A histidine stands out from one helix of interleukin-15 from the water buffalo, Bubalus bubalis, offering its ring as a surface for a binder to lean against. The binder here is a nanobody (VHH).

Target sequence: NWQYVINDLKTIEHLIQSIHMDATLYTEGDAHPNCKVTAMQCFLLELRVILHESKNAAIYEIIENLTMLANSNLSSIENKTELGCKECEELEEKSIKEFLKSFVHIVKMFINTS

Starting nanobody: EVQLVESGGGLVQPGGSLRLSCAASGFTSSIYFMGWFRQAPGQEREFVALINVRGDLTDYEDSAKGRFTISRDNAKNTVYLQMNSLKPEDTGVYFCAAITRDGATGSSQLYWGQGTQVTVSS

The predicted pose of the binder on its target:
């Protein structure tokens, strides 16, 4: 259920308010529907930067749980290779706050499939 | 049904101390972190301190380190924040927070108390 991923992301947003991170994160700001799985995978990979930089036990636990939930939801989608999508390191780098907002947006794209 | 009840706020002079308490009740999901956030007027809520259910992992925001101590009483499902060396910058509404994990889904959920006012002013 993708809504549970939203819940974890919102909790992380609250936890990071007082954490100063100089790191910027590869962020898909406007994913095409044909690249939504690729974008999701890029977001999940980039979460490791937050995990490494924060050194916060609650953030660590929630990121681990979020990753498990997202991978479970992705595995219920037919494995379909997406062609013509950017590599993760070709994406714009954005602040952690902007990254998390974009992450929520991509998850909502999965919730709103027609 | 779910309640987080804060107490211990008040007016104190710079350099003073306060001890906040938060009692949790009505939770059906496991609480795996409890702690405190604060909100100054016109600002977003900022993380202050968290403690895990076992009491052996604590996290503090940078300005709280060395001045604040979070602790918990497992028997009472209550968390405490001892605030020493208070500064005017610590002024705000302090909200108790609980982070749960749903055993069936694995999802986390963040719950808030109503807040207790802390004012540090000469």
């Amino acid at each position: 259920n993708w809504q549970y991923v939203i819940n974890d992301l919102k909790t992380i947003e609250h936890l990071i308010q007082s954490i100063h991170m100089d790191a910027t994160l590869y962020t898909e700001g406007d994913a095409h529907p044909n690249c939504k799985v690729t974008a999701m995978q890029c977001f999940l990979l980039e979460l490791r930067v937050i995990l490494h930089e924060s050194k916060n036990a609650a953030i660590y636990e929630i990121i681990e749980n979020l990753t498990m939930l997202a991978n479970s939801n992705l595995s219920s989608i037919e494995n379909k290779t997406e062609l013509g999508c950017k590599e993760c390191e070709e994406l714009e780098e954005k602040s952690i706050k902007e990254f998390l907002k974009s992450f929520v947006h991509i998850v909502k794209m999965f919730i709103n499939t027609s | 049904e779910v309640q987080l009840v804060e107490s211990g706020g008040g007016l104190v002079q710079p350099g003073g101390s306060l001890r906040l308490s938060c009692a949790a009740s009505g939770f059906t999901s496991s609480i795996y972190f409890m702690g405190w956030f604060r909100q100054a007027p016109g600002q977003e809520r900022e993380f202050v301190a968290l403690i895990n259910v076992r009491g052996d992992l604590t996290d503090y925001e940078d300005s709280a380190k060395g001045r604040f101590t979070i602790s918990r009483d497992n028997a009472k499902n209550t968390v405490y924040l001892q605030m020493n060396s208070l500064k005017p910058e610590d002024t705000g509404v302090y909200f108790c927070a609980a982070i749960t994990r749903d055993g069936a889904t694995g999802s986390s959920q963040l719950y808030w108390g109503q807040g207790t006012q802390v004012t540090v002013s000469s």

Residues are numbered sequentially along each chain, not by an antibody scheme. Every structure and binding effect described here is computed rather than measured.

The histidine is target H14, and nanobody residues F37, L110 and W112 gather around it. CDR3 also reaches target Y4, D8, L15, E61 and N65, while CDR1 and CDR2 together cover N56, A57, A58 and E61. Each round makes one or more swaps in the incumbent, the best nanobody so far.

## Round 1: L110Q

L110, in CDR3, rests against target H14. Under L110Q, the predicted affinity falls sharply, and the starting design stays. The variant cannot be placed reliably on the target, so its contacts are unknown. A polar amide may be a poor substitute for leucine's hydrocarbon beside the ring.

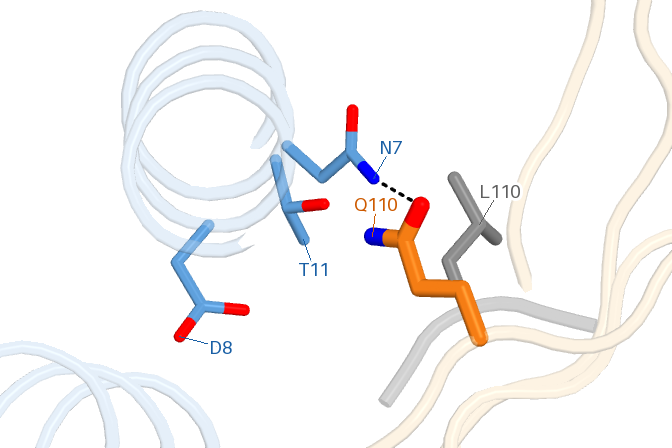
L110Q near target N7, D8 and T11, with the old binder laid onto the new pose; the old side chain is gray, the new one orange and the target's residues blue. Only one of the repeated predictions is pictured each time, with dashes for its possible hydrogen bonds; only those that persist from model to model count as bonds in the text.

## Round 2: D59Q

D59, in CDR2, touches target N56 and hydrogen-bonds to the backbone of A57. If D59Q is engineered into the nanobody, the target is expected to find it much the same partner, and the swap is dropped. Glutamine lies against both residues without the hydrogen bond, while framework E44 gains a salt bridge to target K97. Losses and gains may cancel.

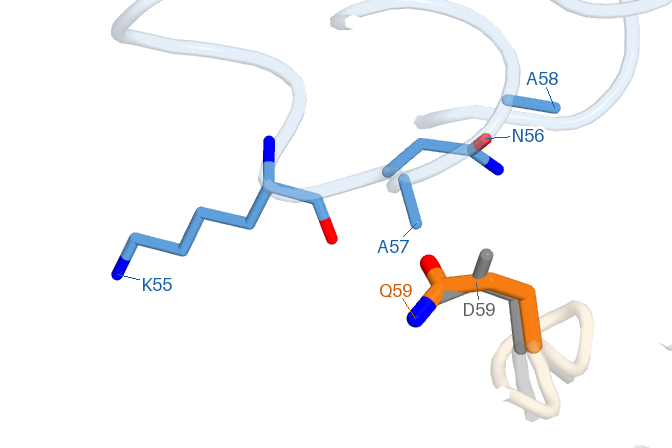
D59Q beside target K55, N56, A57 and A58.

## Round 3: T28I+T105S

T28, in CDR1, has no steady contact with the target, while T105, in CDR3, leans on target Y4. The T28I+T105S variant shows essentially unchanged binding in the prediction, so neither swap is kept. I28 finds no lasting partner and S105 still meets Y4, which suggests that the contact does not need threonine's methyl group.

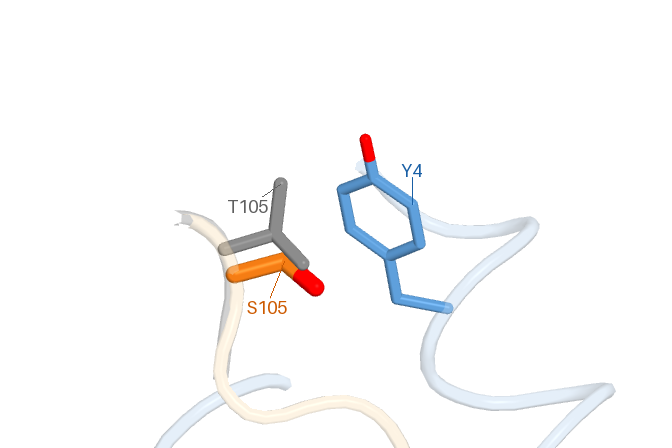
T105S beside target Y4.

## Round 4: R101S

R101, in CDR3, forms a salt bridge with target E61. The R101S variant is predicted to bind about as well as the incumbent, which stays. Serine makes no steady contact, but new ones appear elsewhere, including a hydrogen bond from the backbone of nanobody T105 to target N65. Either the bridge contributes little here or such adjustments make up for it.

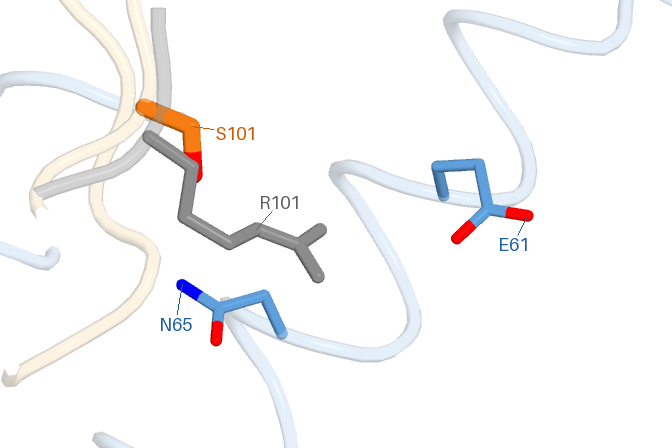
R101S with target E61 and N65.

## Round 5: F33M+T105I

F33, in CDR1, covers target A57 and A58, and T105 touches target Y4. Against the incumbent, F33M+T105I loses heavily on predicted affinity and is discarded. No dependable binding arrangement emerges. Flexible methionine may cover the small alanines less well than a flat ring, or isoleucine may crowd Y4, but the pair cannot tell us which swap is responsible.

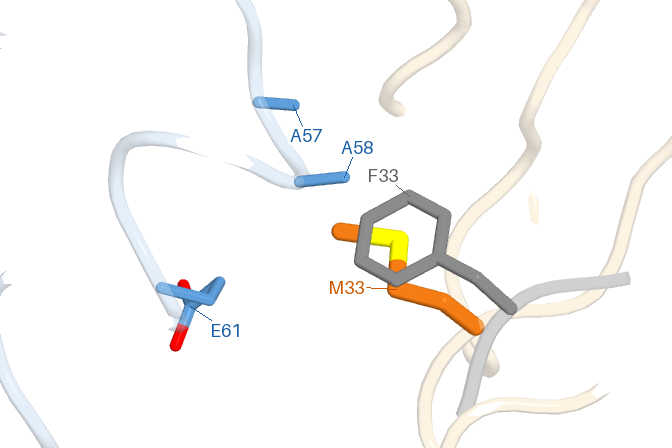
F33M with target A57, A58 and E61.

## Round 6: Y32F+T105S+Q109S

Y32, in CDR1, lies against target E61. In CDR3, T105 meets target Y4 and Q109 grazes target N7. Under Y32F+T105S+Q109S, the computed affinity hardly moves, and the incumbent stands.

S105 holds on to Y4, while F32 only brushes target I62 and S109 only brushes T11. Framework F37 shifts from target H14 to L15. The interface seems to trade contacts for others of similar worth.

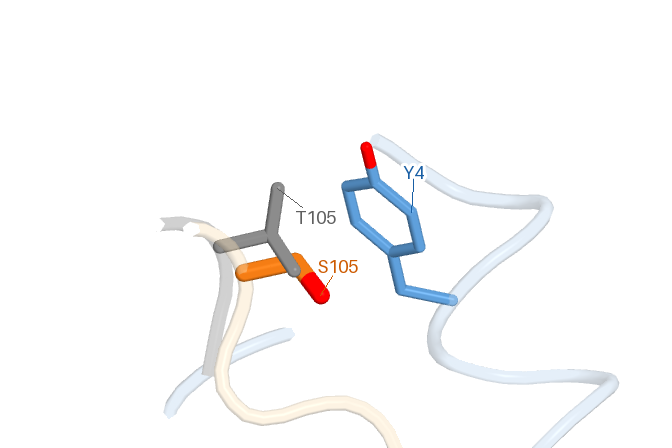
The T105S swap of this round, next to target Y4.

## Round 7: T105S+G106D+S107V

In CDR3, T105 and S107 both touch target Y4, and the backbone of G106 hydrogen-bonds to target N65. With T105S+G106D+S107V built in, the target is expected to find the nanobody a far looser partner, so the set is rejected.

The variant's position is too uncertain to assign contacts. Since T105S is tolerated in earlier combinations, suspicion falls on the other swaps. Glycine permits backbone angles that other residues resist, and branched valine could strain the loop further.

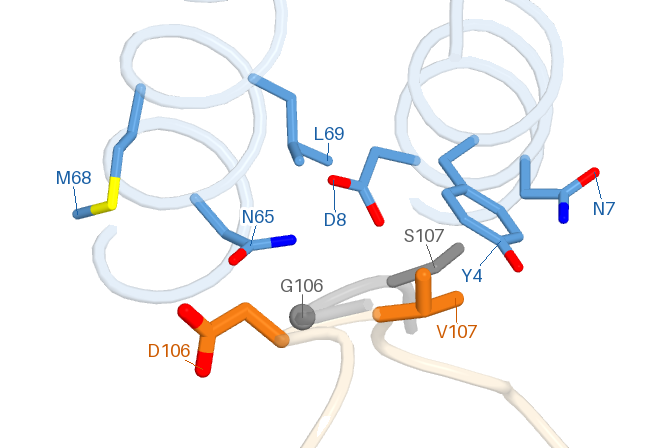
G106D and S107V among target Y4, N7, D8, N65, M68 and L69.

## Round 8: Y32F+T105S+L110I

Nanobody Y32, T105 and L110 rest on target E61, Y4 and H14, respectively. The Y32F+T105S+L110I variant shows improved predicted binding and becomes the incumbent.

Each new residue keeps its predecessor's partner, and the S105 backbone adds a hydrogen bond to target N65. Elsewhere, nanobody E44 pairs with target K97, E46 meets S18 and D59 hydrogen-bonds to N56, although F37 leaves H14. Comparison with round 6 points toward I110, which may fit the histidine better while staying nonpolar. That round also carries Q109S, however, so no single swap can be credited.

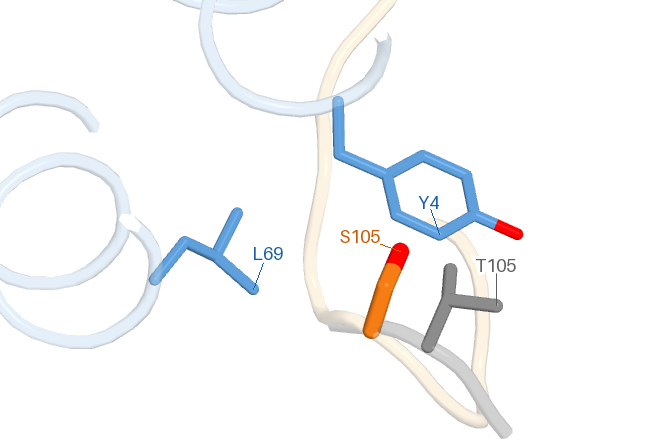
T105S with target Y4 and L69.

## Round 9: R101N+G106Y+I110S

Along CDR3, R101 pairs with target E61, G106 bonds to N65 and I110 sits against H14. The R101N+G106Y+I110S variant is predicted to bind far worse and is set aside. It settles into no trustworthy pose. A polar residue at 110 echoes round 1, but the lost charge or the bulky replacement for glycine could also be to blame.

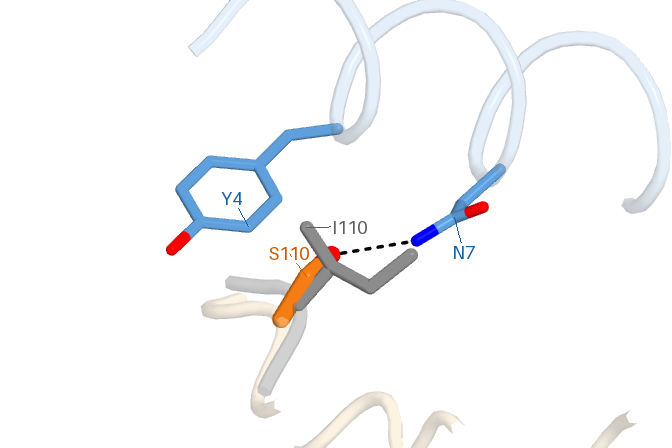
I110S near target Y4 and N7, with the old binder laid onto the new pose.

## Round 10: Q109L

Q109, in CDR3, only skims target N7 and T11. Against the incumbent, Q109L ties on predicted affinity and is not adopted. Leucine makes fuller contact with N7, but neighbouring nanobody S108 loses its side-chain hydrogen bond to target D8. Closer packing at one position may be paid for at the next.

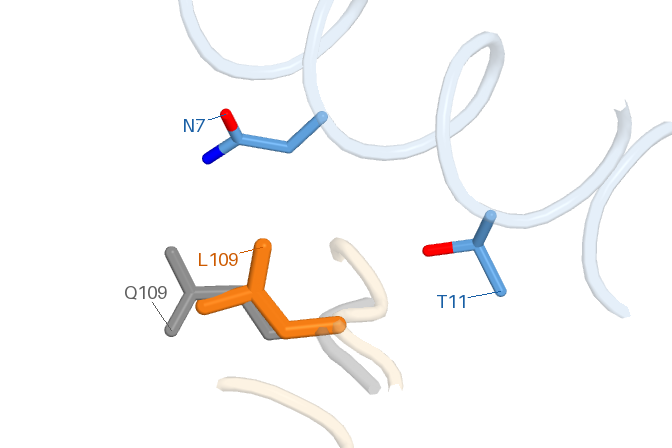
Q109L beside target N7 and T11.

## Round 11: R101H

R101 still holds its salt bridge to target E61. Under R101H, the modelled affinity moves downward, and arginine stays. The shorter, mostly neutral histidine scarcely reaches E61, and the framework loses its salt bridge to target K97 and its hydrogen bond to S18.

Lost charge is an incomplete explanation, because serine is tolerated here in round 4. The ring may fit awkwardly, or this incumbent may depend more on arginine than the starting design does.

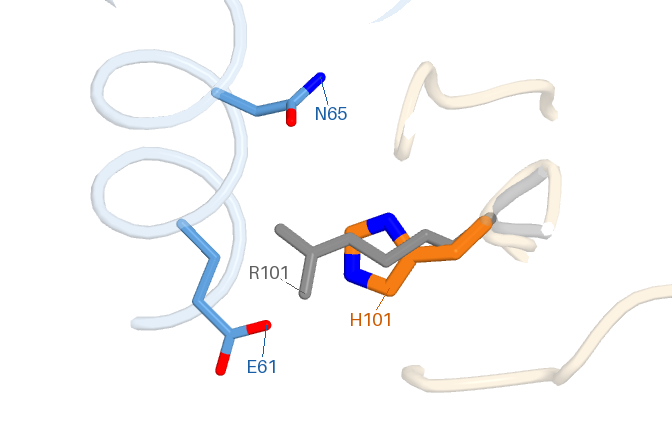
R101H with target E61 and N65.

## Round 12: G106N

G106 meets target N65 through a backbone hydrogen bond. If G106N is engineered in, the target is expected to find the nanobody a looser partner, so glycine is retained. N106 preserves that bond, but nanobody S105 loses its own to N65, and I99 parts from target L15. A side chain here probably distorts the loop, a reading consistent with rounds 7 and 9.

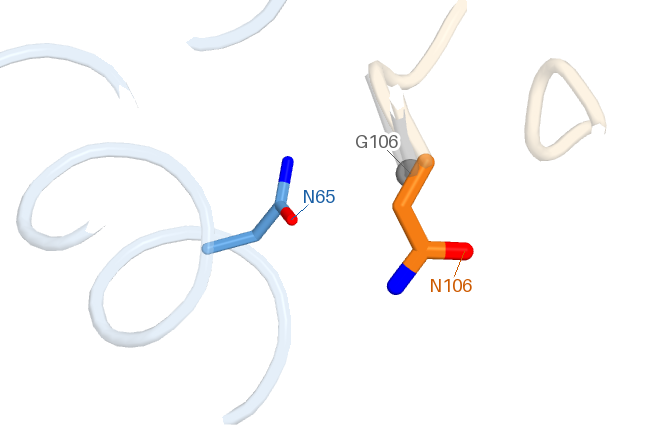
G106N beside target N65.

## Round 13: R54N+L57D

Both positions lie in CDR2, where R54 has no steady partner and L57 now makes only glancing contact with target A57. The R54N+L57D variant shows slightly improved computed binding and takes over as the incumbent. N54 remains unengaged and D57 just grazes A57, so the contacts do not explain the small gain.

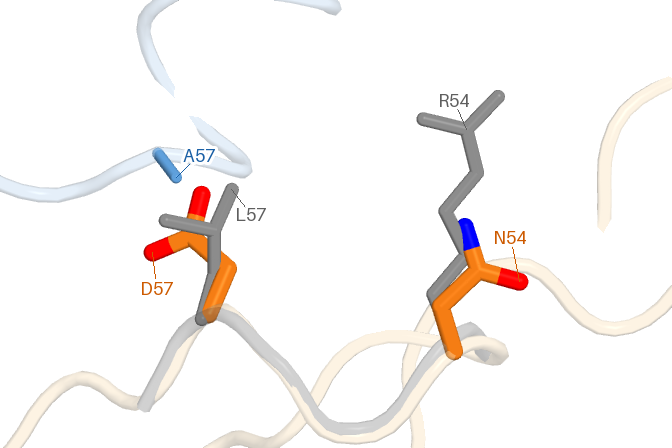
R54N and L57D with target A57.

## Round 14: R101H

In this incumbent, R101 both pairs with the charge of target E61 and hydrogen-bonds to its backbone. The R101H variant is again predicted to bind worse and is dropped. Histidine merely brushes target N65, and the framework bonds to K97 and S18 disappear once more. The repeat suggests that histidine at this position unsettles the way the whole nanobody sits.

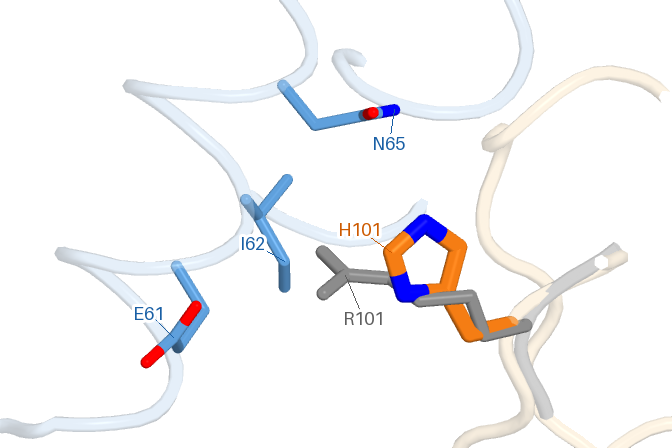
R101H with target E61, I62 and N65.

## Round 15: S108I

S108, in CDR3, hydrogen-bonds to target D8 through its backbone and to D8 and T11 through its hydroxyl, while nestling against T11 and I62. Against the incumbent, S108I loses on predicted affinity, and serine remains. Isoleucine touches target D8, I62 and N65 but makes none of those bonds. Pressing hydrocarbon against a carboxylate while removing its hydrogen-bond partner is likely a poor exchange.

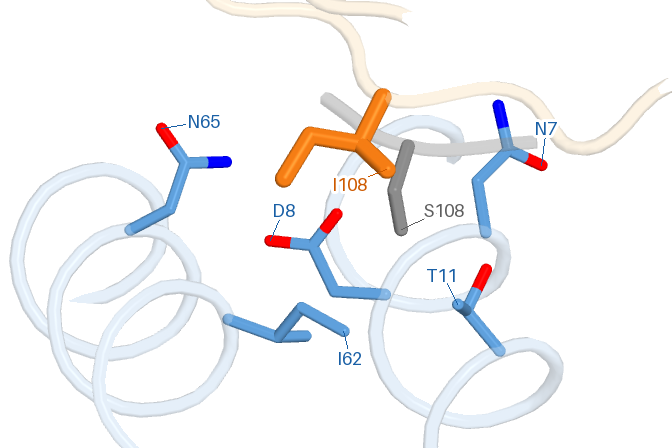
S108I among target N7, D8, T11, I62 and N65.

## Round 16: N52R

N52, in CDR2, makes no steady contact with the target. Under N52R, the predicted affinity moves upward, and the swap is kept. Arginine forms a salt bridge with target E61, alongside the one from R101. Its length and positive charge probably let it engage an acid that asparagine cannot reach.

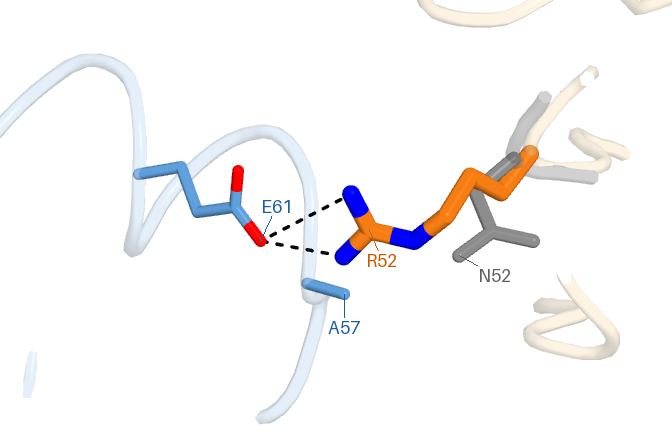
N52R with target A57 and E61.

## The resulting design

The best design is Y32F+N52R+R54N+L57D+T105S+L110I, which collects the swaps of rounds 8, 13 and 16. It is predicted to bind far better than the starting nanobody, although confidence in its modelled interface is only moderate.

Final sequence: EVQLVESGGGLVQPGGSLRLSCAASGFTSSIFFMGWFRQAPGQEREFVALIRVNGDDTDYEDSAKGRFTISRDNAKNTVYLQMNSLKPEDTGVYFCAAITRDGASGSSQIYWGQGTQVTVSS

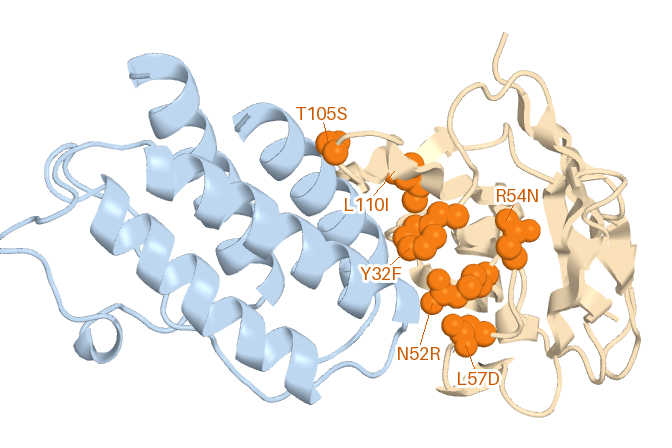
The whole final complex, with the target pale blue, the nanobody pale orange and the side chains that differ from the start as orange spheres.

The predictions favor a binder that surrounds target H14 with nonpolar side chains, here F37, I110 and W112, and offers target E61 long, positive ones, here R52 and R101. They also favor small residues from 105 to 108 in CDR3, where the loop lies against target Y4 and hydrogen-bonds to D8, T11 and N65. Single swaps support glycine at 106 and serine at 108 in particular. The ring of F33 covers target A57 and A58, and framework E44 pairs with target K97, though neither is tested alone.

Binder positions 28, 59 and 109 appear to tolerate the swaps tried without benefiting from them. What the predictions advise against is a polar residue at 110, histidine at 101, a side chain at 106, and hydrophobic bulk in place of the hydroxyl at 108.